The target was 3-hydroxyacyl-CoA dehydrogenase family protein from Halostagnicola sp. A-GB9-2, possibly a single domain of it, with the sequence: MQITVLGAGSMGHGIAQVSAMAGHDVVLRDINSEFVEDGLEGIRDNLQGGVDRDKVTETEMADTLARIEGTTDLEAAVEDADLVVEAVPEDMDLKQEVFADVEAAAGEETVIASNTSSL

The starting binder was a 126-residue nanobody with the sequence: QVQLQESGGGLVMTGGSLRLSCAVSGRTSGIHSMAWFRQAPGKEREFVSGMERILRVTYSADSVKDRFTISRDKTKNTVYLQMNSLKPEDTAVYYCAAADLLGARSLGKLEKYGYWGQGTQVTVSS

Folding the sequences together gives this model.
């Protein structure tokens, strides 16, 4: 299953990490390339910490990282996604724009979810 | 803006080893991925091995993964390809390439690379 996470902040890269650890292919996307880089480094650092504490094997870390890709390109991120998880900041106008853009670019069978509990 | 210069090619006997170098210069701030490709006479350019610096992952083609190792020396701004147990089918021009790729999933996709070196010839004889 391919899971696309929109928003590379702390919540977004956490979702990406656990999804990849569960064996899914993951795309982490943000409009800001520095946020994508920081999110990816955060995932790697968390996994390395798990290895250092004997909670994750080196093989599990390598396999997890191999499933993760970052991008700033929304259409490329969602066009083959089975699930899109929205984790952008709590701004209703921004969320509405993201959902519209995803709906236009995603396949018909793509599930779109929000990571906010206060809708 | 990025310039890539390969070196280390040459003639080597079957079973031998070579280390290729790729010196990287220019504006590298947006370059997260480096790879080696090769092209034998009459064949398409094919992926050999690549690395991505944010996740610090590497990926190698199945035909070489037990024999070739990609690595990087940050202090010399140089990427290496260590080639061991060389076979005549490894004979090719080897190219260093660079791209703004984040993660391992696209490292093998030739069309993703925008910067290329001029190539270095590797010839493996029996």
């Amino acid at each position: 299953m391919q899971i696309t996470v929109l928003g590379a902040g702390s919540m977004g890269h956490g979702i990406a990490q656990v999804s990849a650890m569960a064996g899914h292919d993951v795309v982490l996307r943000d409009i800001n390339s520095e946020f994508v880089e920081d999110g990816l480094e955060g995932i790697r650092d968390n996994l390395q910490g798990g290895v250092d504490r004997d909670k994750v094997t080196e093989t599990e870390m390598a396999d997890t990282l191999a499933r993760i890709e970052g991008t700033t390109d929304l259409e490329a991120a969602v066009e083959d996604a089975d699930l899109v998880v929205e984790a952008v900041p709590e701004d209703m106008d921004l969320k509405q724009e993201v959902f519209a853009d995803v709906e236009a670019a995603a396949g018909e069978e793509t599930v779109i979810a929000s990571n906010t509990s206060s809708l | 803006q990025v310039q890539l210069q390969e070196s280390g090619g040459g003639l080597v006997m079957t079973g031998g080893s070579l280390r290729l170098s790729c010196a990287v210069s220019g504006r590298t701030s947006g370059i997260h991925s480096m790879a080696w490709f090769r092209q034998a006479p009459g064949k398409e350019r094919e992926f050999v091995s690549g690395m991505e610096r944010i996740l610090r992952v590497t990926y190698s083609a199945d035909s070489v993964k037990d024999r070739f190792t990609i690595s990087r020396d940050k202090t010399k701004n140089t990427v290496y390809l260590q080639m061991n147990s060389l076979k005549p089918e490894d004979t090719a021009v080897y190219y260093c390439a660079a791209a703004d790729l984040l993660g391992a999933r696209s490292l093998g996709k030739l069309e993703k690379y925008g910067y290329w070196g001029q190539g270095t010839q590797v010839t493996v004889s029996s």

The site comprised helical target residues, including Glu37, Leu40, Arg44, Leu65 and Ala66, and a strand running from Ile68 to Gly70. Initially, the binder's CDR1 reached Glu37, CDR2 lay against the helices, and CDR3 followed the strand. Residues were numbered sequentially along each chain, without an antibody numbering scheme. All structures and binding outcomes were computed, and none was measured. Each variant was made from, and compared with, the best design up to that point, called the reference.

Once arginine 56 to isoleucine and serine 106 to arginine were introduced, the nanobody became a far weaker binder in prediction. It could not be placed reliably on the target. Binder Arg56 had rested against target Arg44 despite their like charges, and binder Ser106 had hydrogen-bonded to target Glu69. Either loss, or the added bulk at position 106, could have contributed.

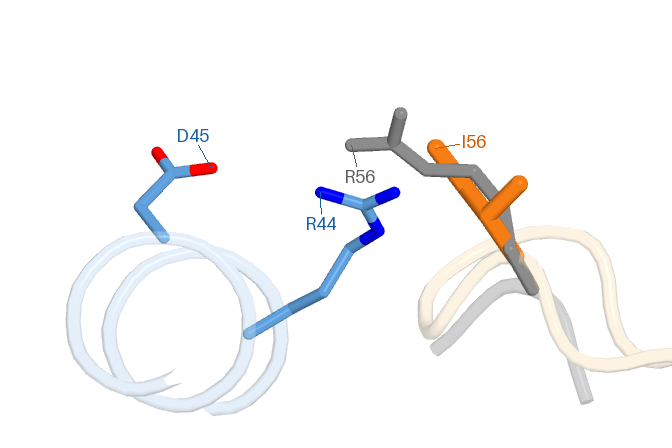
Arginine 56 to isoleucine is shown with the old side chain in gray, the new one in orange, and target Arg44 and Asp45 in blue. Each close-up shows one of several predicted models, with close polar atoms joined by dashes; the text goes by what most predictions agree on, which may be fewer bonds.

The leucine 55 to phenylalanine variant was predicted to be a better binder than the reference, and replaced it. Leucine had contacted target Leu40 and Leu65 and made a backbone hydrogen bond to Arg44. Phenylalanine lacked that bond but lay against all three residues and also reached Ile68, suggesting that the ring filled this largely hydrophobic patch more completely. Binder Tyr59 gained contacts with target Ala62 and Ala66, and binder Arg105 gained a main-chain hydrogen bond with target Ile68. Binder Val57 and Leu102 lost contact with target Leu65 and Leu40, respectively.

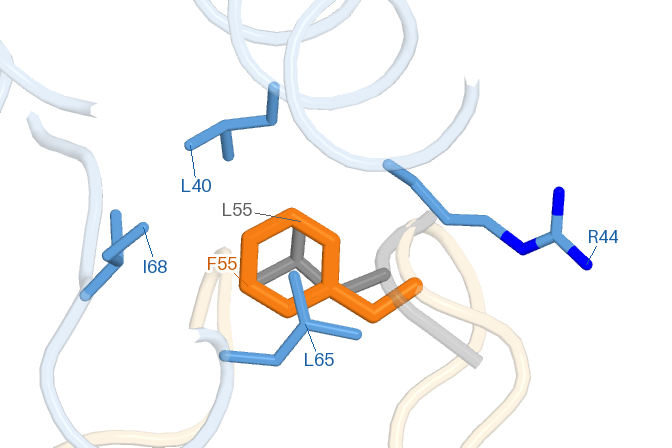
Leucine 55 to phenylalanine is shown with target Leu40, Arg44, Leu65 and Ile68.

Methionine 34 to tyrosine with aspartate 100 to glutamate had essentially no effect on predicted binding, and the pair was not retained. Neither position engaged the target consistently, before or after. New contacts elsewhere, including a salt bridge from binder Arg53 to target Glu37, brought no evident benefit.

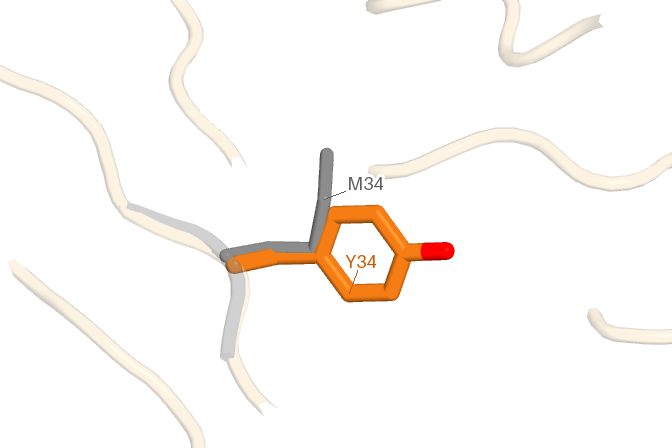
Methionine 34 to tyrosine is shown, with no target residue near enough to draw.

When the binder acquired glycine 103 to alanine, arginine 105 to isoleucine and serine 106 to valine, the modelled complex was far less stable. No dependable binding mode emerged. Binder Arg105 had formed salt bridges with target Asp25 and Glu69 and a hydrogen bond to Gln2, while binder Ser106 had also bonded to Glu69. Aliphatic side chains could supply none of these interactions, and alanine may have crowded the spot where binder Gly103 skimmed the target strand.

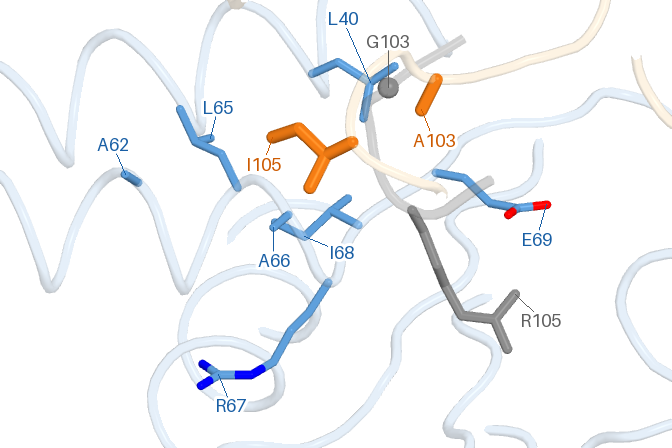
Arginine 105 to isoleucine and glycine 103 to alanine are overlaid on the reference pose, with target residues including Leu40, Arg67, Ile68 and Glu69.

The next variant combined glycine 30 to serine, phenylalanine 55 to leucine and alanine 104 to proline. These edits severely hurt predicted binding and left the binder's position uncertain. Binder Gly30 had made no lasting contact, and Leu55 had been accommodated in the starting design. Proline was therefore a plausible, though unproven, cause: binder Ala104 had shared a backbone hydrogen bond with target Ile68, and proline has no amide hydrogen to donate.

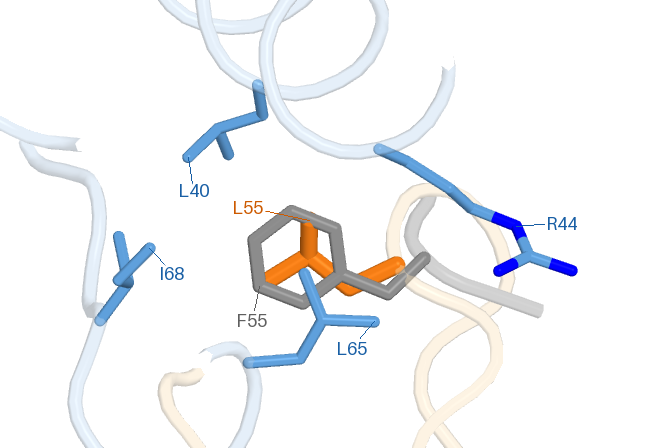
Phenylalanine 55 to leucine is shown with target Leu40, Arg44, Leu65 and Ile68.

Once serine 106 to asparagine was introduced, predicted binding became weaker. Asparagine did not reproduce the serine's hydrogen bond to target Glu69. Despite some gains at target Glu37 and Glu41, packing was also lost between binder Tyr59 and target Ala66 and between binder Arg105 and target Ile68. The larger side chain may thus have unsettled the loop, and the missing bond need not have been the cause.

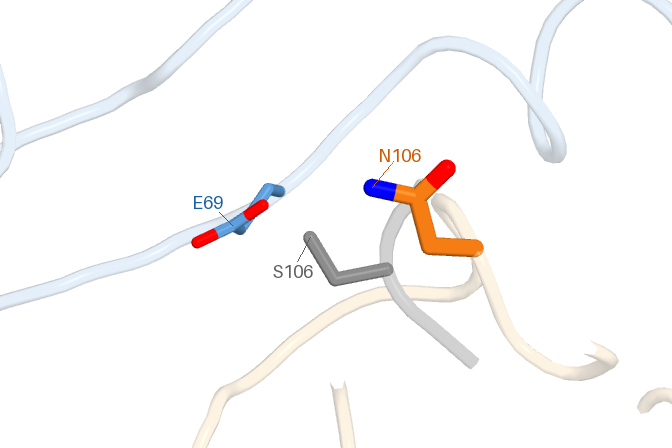
Serine 106 to asparagine is shown beside target Glu69.

The variant carrying histidine 32 to phenylalanine, phenylalanine 55 to aspartate and leucine 102 to tyrosine was computed to be a far worse binder than the reference. It adopted no well-defined orientation. Phenylalanine could not replace the hydrogen bond from binder His32 to target Glu37, and aspartate brought a charge to the hydrophobic patch. Tyrosine may also have been too large where binder Leu102 had met target Val36, Glu37 and Gly70. These possibilities could not be separated.

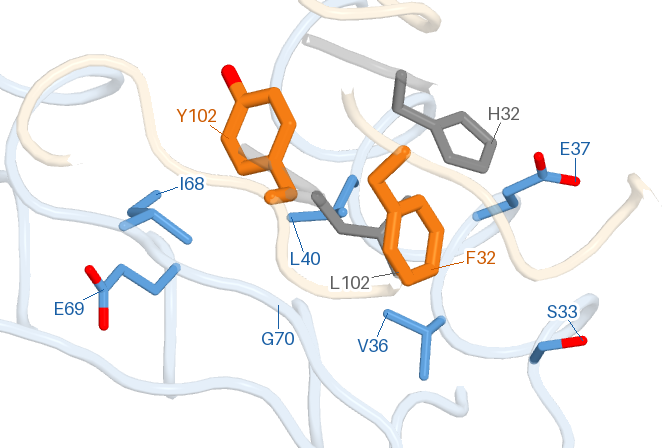
Leucine 102 to tyrosine and histidine 32 to phenylalanine are shown with target residues including Val36, Glu37, Leu40 and Gly70.

Isoleucine 54 to methionine with glycine 103 to aspartate was strongly unfavorable for predicted binding. The model yielded no trustworthy interface. Binder Ile54 had sat against target Glu37 and Leu40, and binder Gly103 had just grazed target Leu40, Ile68 and Glu69. Aspartate there would probably have met both crowding and repulsion from Glu69, although methionine may have contributed too.

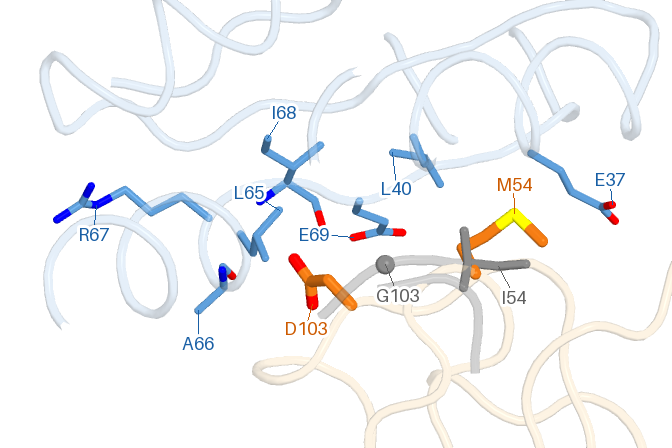
Isoleucine 54 to methionine and glycine 103 to aspartate are shown with target residues including Glu37, Leu40, Ile68 and Glu69.

With isoleucine 54 to arginine as the only edit, the complex was expected to be far less stable. The binder no longer docked convincingly. Although target Glu37 and Glu41 offered opposite charges nearby, the position appeared to need a compact nonpolar side chain against target Leu40.

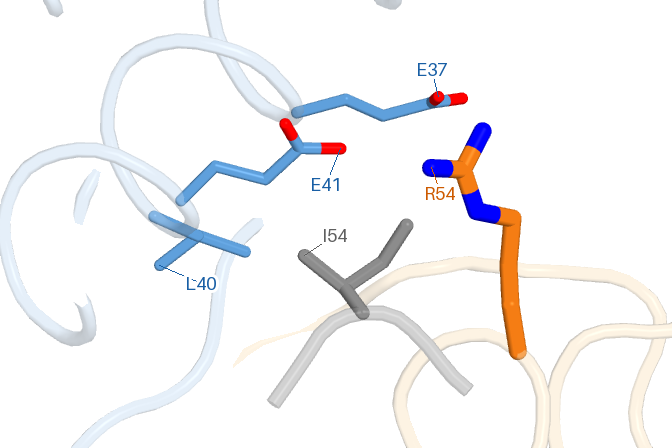
Isoleucine 54 to arginine is overlaid on the reference pose, with target Glu37, Leu40 and Glu41.

Another variant paired isoleucine 54 to valine with tyrosine 59 to isoleucine. Predicted binding was about the same, and the reference was kept. Valine, β-branched like isoleucine, preserved the contacts with target Glu37 and Leu40. Binder Ile59 lost the tyrosine's hydrogen bonds to the backbone of target Ala62 and Ala66 and only brushed Ala66, a loss with no apparent net cost in this pairing.

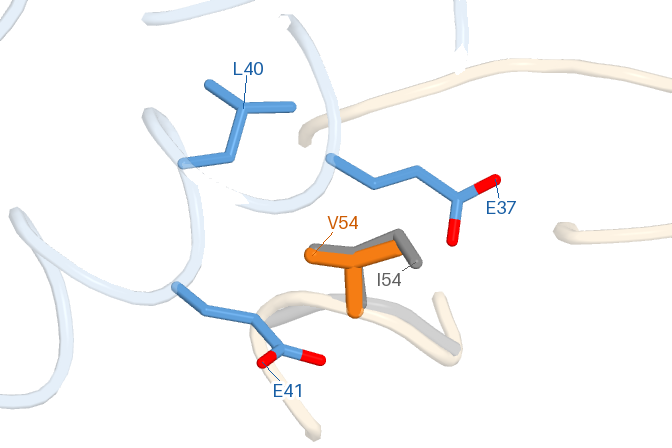
Isoleucine 54 to valine is shown with target Glu37, Leu40 and Glu41.

Once isoleucine 54 to threonine, glycine 103 to glutamine and arginine 105 to lysine were introduced, modelled binding became far weaker. The new contacts could not be assigned with confidence. Threonine put a hydroxyl at a position that had faced target Leu40, glutamine added bulk beside the target strand, and lysine lacked the guanidinium group that had linked target Asp25 and Glu69. Any of these might have been responsible.

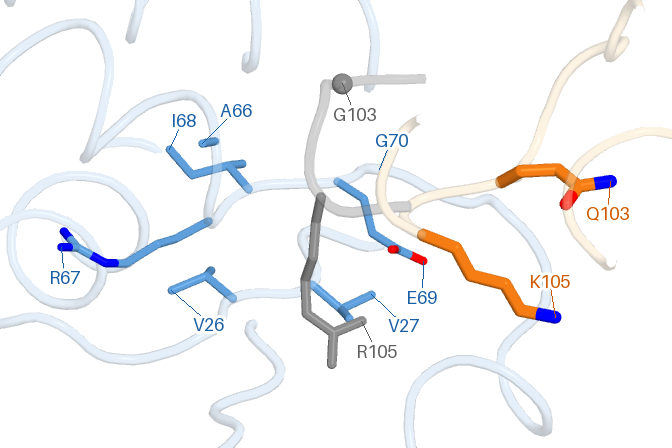
Arginine 105 to lysine and glycine 103 to glutamine are overlaid on the reference pose, with target Val26, Val27 and Ala66 through Gly70.

The alanine 104 to tyrosine variant was predicted to bind far worse than the reference. Tyrosine leaned on target Ala66, but the backbone hydrogen bond with target Ile68 disappeared. Binder Tyr59 lost contacts with target Ala62 and Ala66, and binder Arg105 lost its bond to target Gln2. The ring seemed to have displaced the loop, and gains at target Glu37 and Glu41 did not compensate.

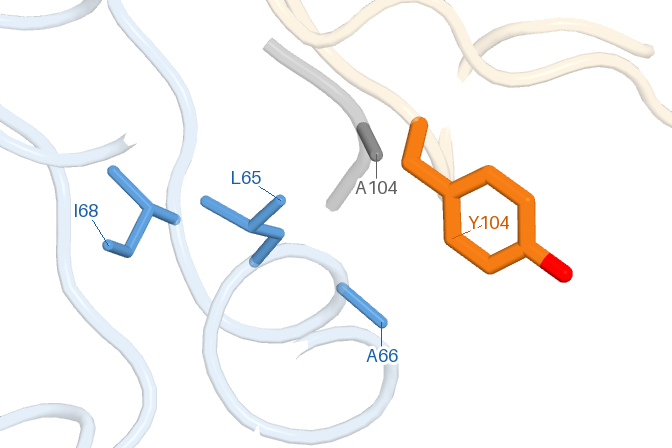
Alanine 104 to tyrosine is shown with target Leu65, Ala66 and Ile68.

Together, leucine 101 to serine, serine 106 to glycine and leucine 107 to isoleucine were favorable for predicted binding, and all were carried forward. Binder positions 101 and 107 had no persistent target contact in either form, while Gly106 gave up the bond to target Glu69 and made only glancing contact with Ala66. Binder Tyr59 gained packing against target Ala62, and at target Glu37 a salt bridge from binder Arg53 replaced the hydrogen bond from binder His32. These contacts did not clearly explain the gain, which may have reflected loop conformation and could not be credited to one edit.

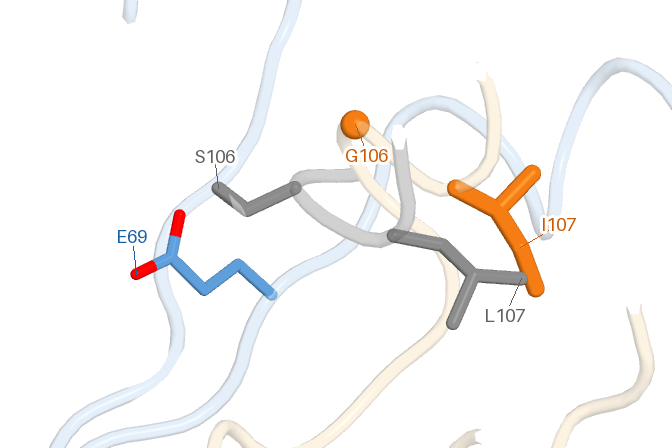
Serine 106 to glycine and leucine 107 to isoleucine are shown with target Glu69.

When the binder acquired methionine 34 to tyrosine and arginine 53 to glutamate, the modelled complex was more stable, and this variant became the reference. Neither new residue held a contact with the target. The salt bridge from binder Arg53 to target Glu37 was lost, and binder His32 regained its hydrogen bond there. Tyr34 had earlier been part of a neutral pair, which hinted at a role for Glu53, but neither edit was tested alone.

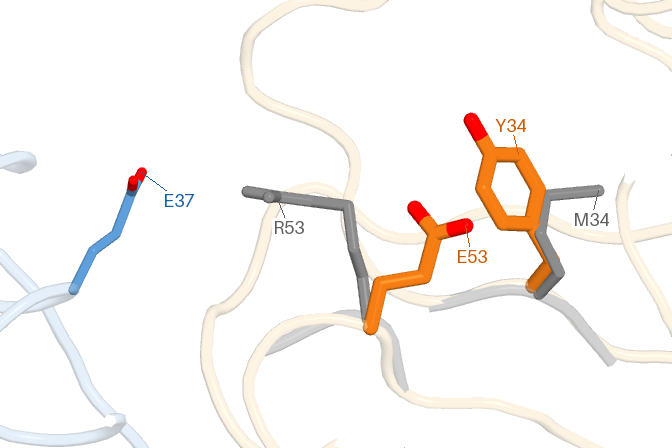
Arginine 53 to glutamate and methionine 34 to tyrosine are shown with target Glu37.

The next edit was alanine 104 to leucine. It greatly impaired predicted binding. Leucine reached target Leu65, but the main-chain bond with target Ile68 was lost and binder Tyr59 parted from target Ala62 and Ala66. The resemblance to the Tyr104 variant suggested that a bulky side chain here, aromatic or aliphatic, held the two backbones apart.

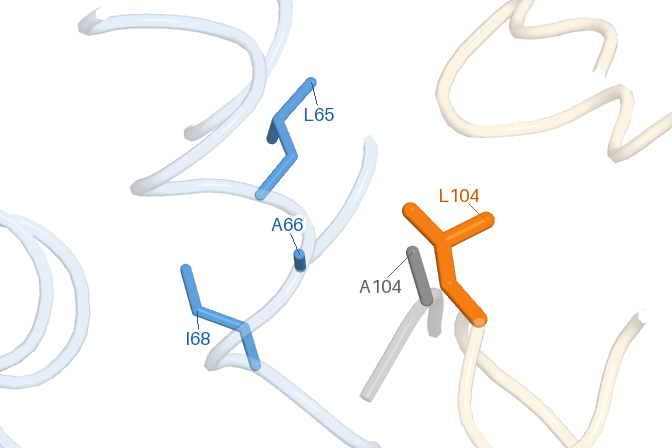
Alanine 104 to leucine is shown with target Leu65, Ala66 and Ile68.

Once arginine 56 to lysine and tyrosine 59 to methionine were introduced, computed binding became far weaker. Binder Arg56 had formed salt bridges with target Glu41 and Asp45, whereas lysine lost both and remained against the positively charged target Arg44. Binder Met59 did not maintain the contacts with target Ala62 and Ala66, and binder Arg105 lost its salt bridge to target Asp25 and its packing against Ile68. The earlier tolerance of Ile59 pointed tentatively to lysine as the costlier edit.

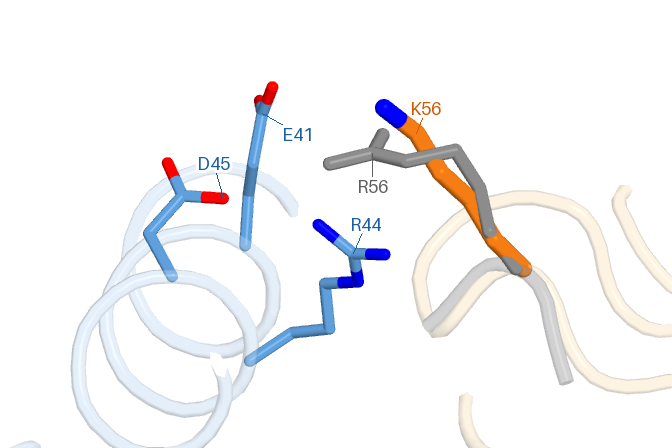
Arginine 56 to lysine is shown with target Glu41, Arg44 and Asp45.

The variant with tyrosine 59 to histidine, arginine 105 to lysine and glycine 106 to leucine was predicted to be a far worse binder than the reference. Binder Lys105 still lay against target Arg67 and Glu69, but lacked the arginine's salt bridges and its hydrogen bonds with target Gln2 and Ile68. Binder His59 made no sustained contact, binder Leu106 scarcely reached target Glu69, and binder Arg56 lost its bridge to target Asp45. The losses were most extensive at position 105, although that edit was not isolated.

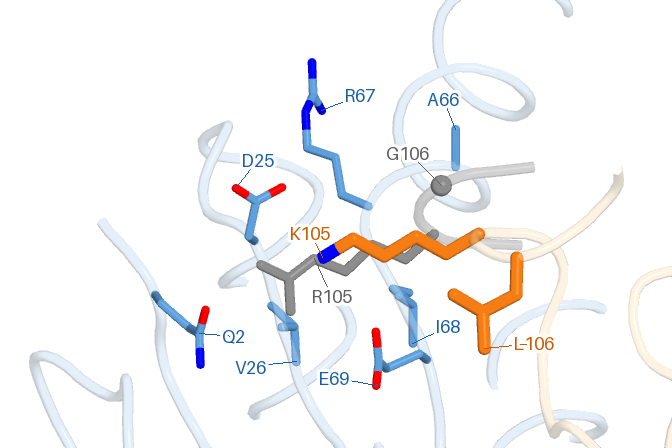
Arginine 105 to lysine and glycine 106 to leucine are shown with target residues including Gln2, Asp25, Arg67, Ile68 and Glu69.

The best design overall carried methionine 34 to tyrosine, arginine 53 to glutamate, leucine 55 to phenylalanine, leucine 101 to serine, serine 106 to glycine and leucine 107 to isoleucine. It was predicted to bind far better than the starting nanobody, through a confidently modelled interface. Its sequence was: QVQLQESGGGLVMTGGSLRLSCAVSGRTSGIHSYAWFRQAPGKEREFVSGMEEIFRVTYSADSVKDRFTISRDKTKNTVYLQMNSLKPEDTAVYYCAAADSLGARGIGKLEKYGYWGQGTQVTVSS

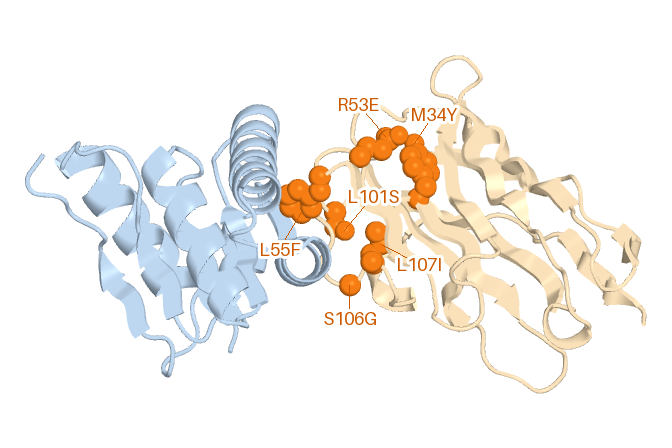
The final complex is shown with the target in pale blue, the binder in pale orange and the side chains that differ from the start as orange spheres.

Against the target's helices, the predictions favored a compact, nonpolar isoleucine or valine at binder position 54 and phenylalanine at 55, the latter covering target Leu40, Arg44, Leu65 and Ile68. Phe55 was the only improvement traced to a single edit. Around this core, the favored arrangement had binder Arg56 bridging target Glu41 and Asp45, binder His32 bonding to target Glu37, and binder Tyr59 meeting target Ala62 and Ala66, although isoleucine at 59 was tolerated alongside Val54.

Along the target's strand, the predictions favored close backbone pairing by CDR3, with binder Leu102 at target Gly70, small residues at binder positions 103, 104 and 106, and arginine at 105 to engage target Gln2, Asp25 and Glu69. Single edits argued against arginine at 54, bulky side chains at 104 and asparagine at 106. Combined edits argued, less conclusively, against aspartate at 55, proline at 104, replacing glycine at 103, and exchanging the arginine at 56 or 105, even for lysine.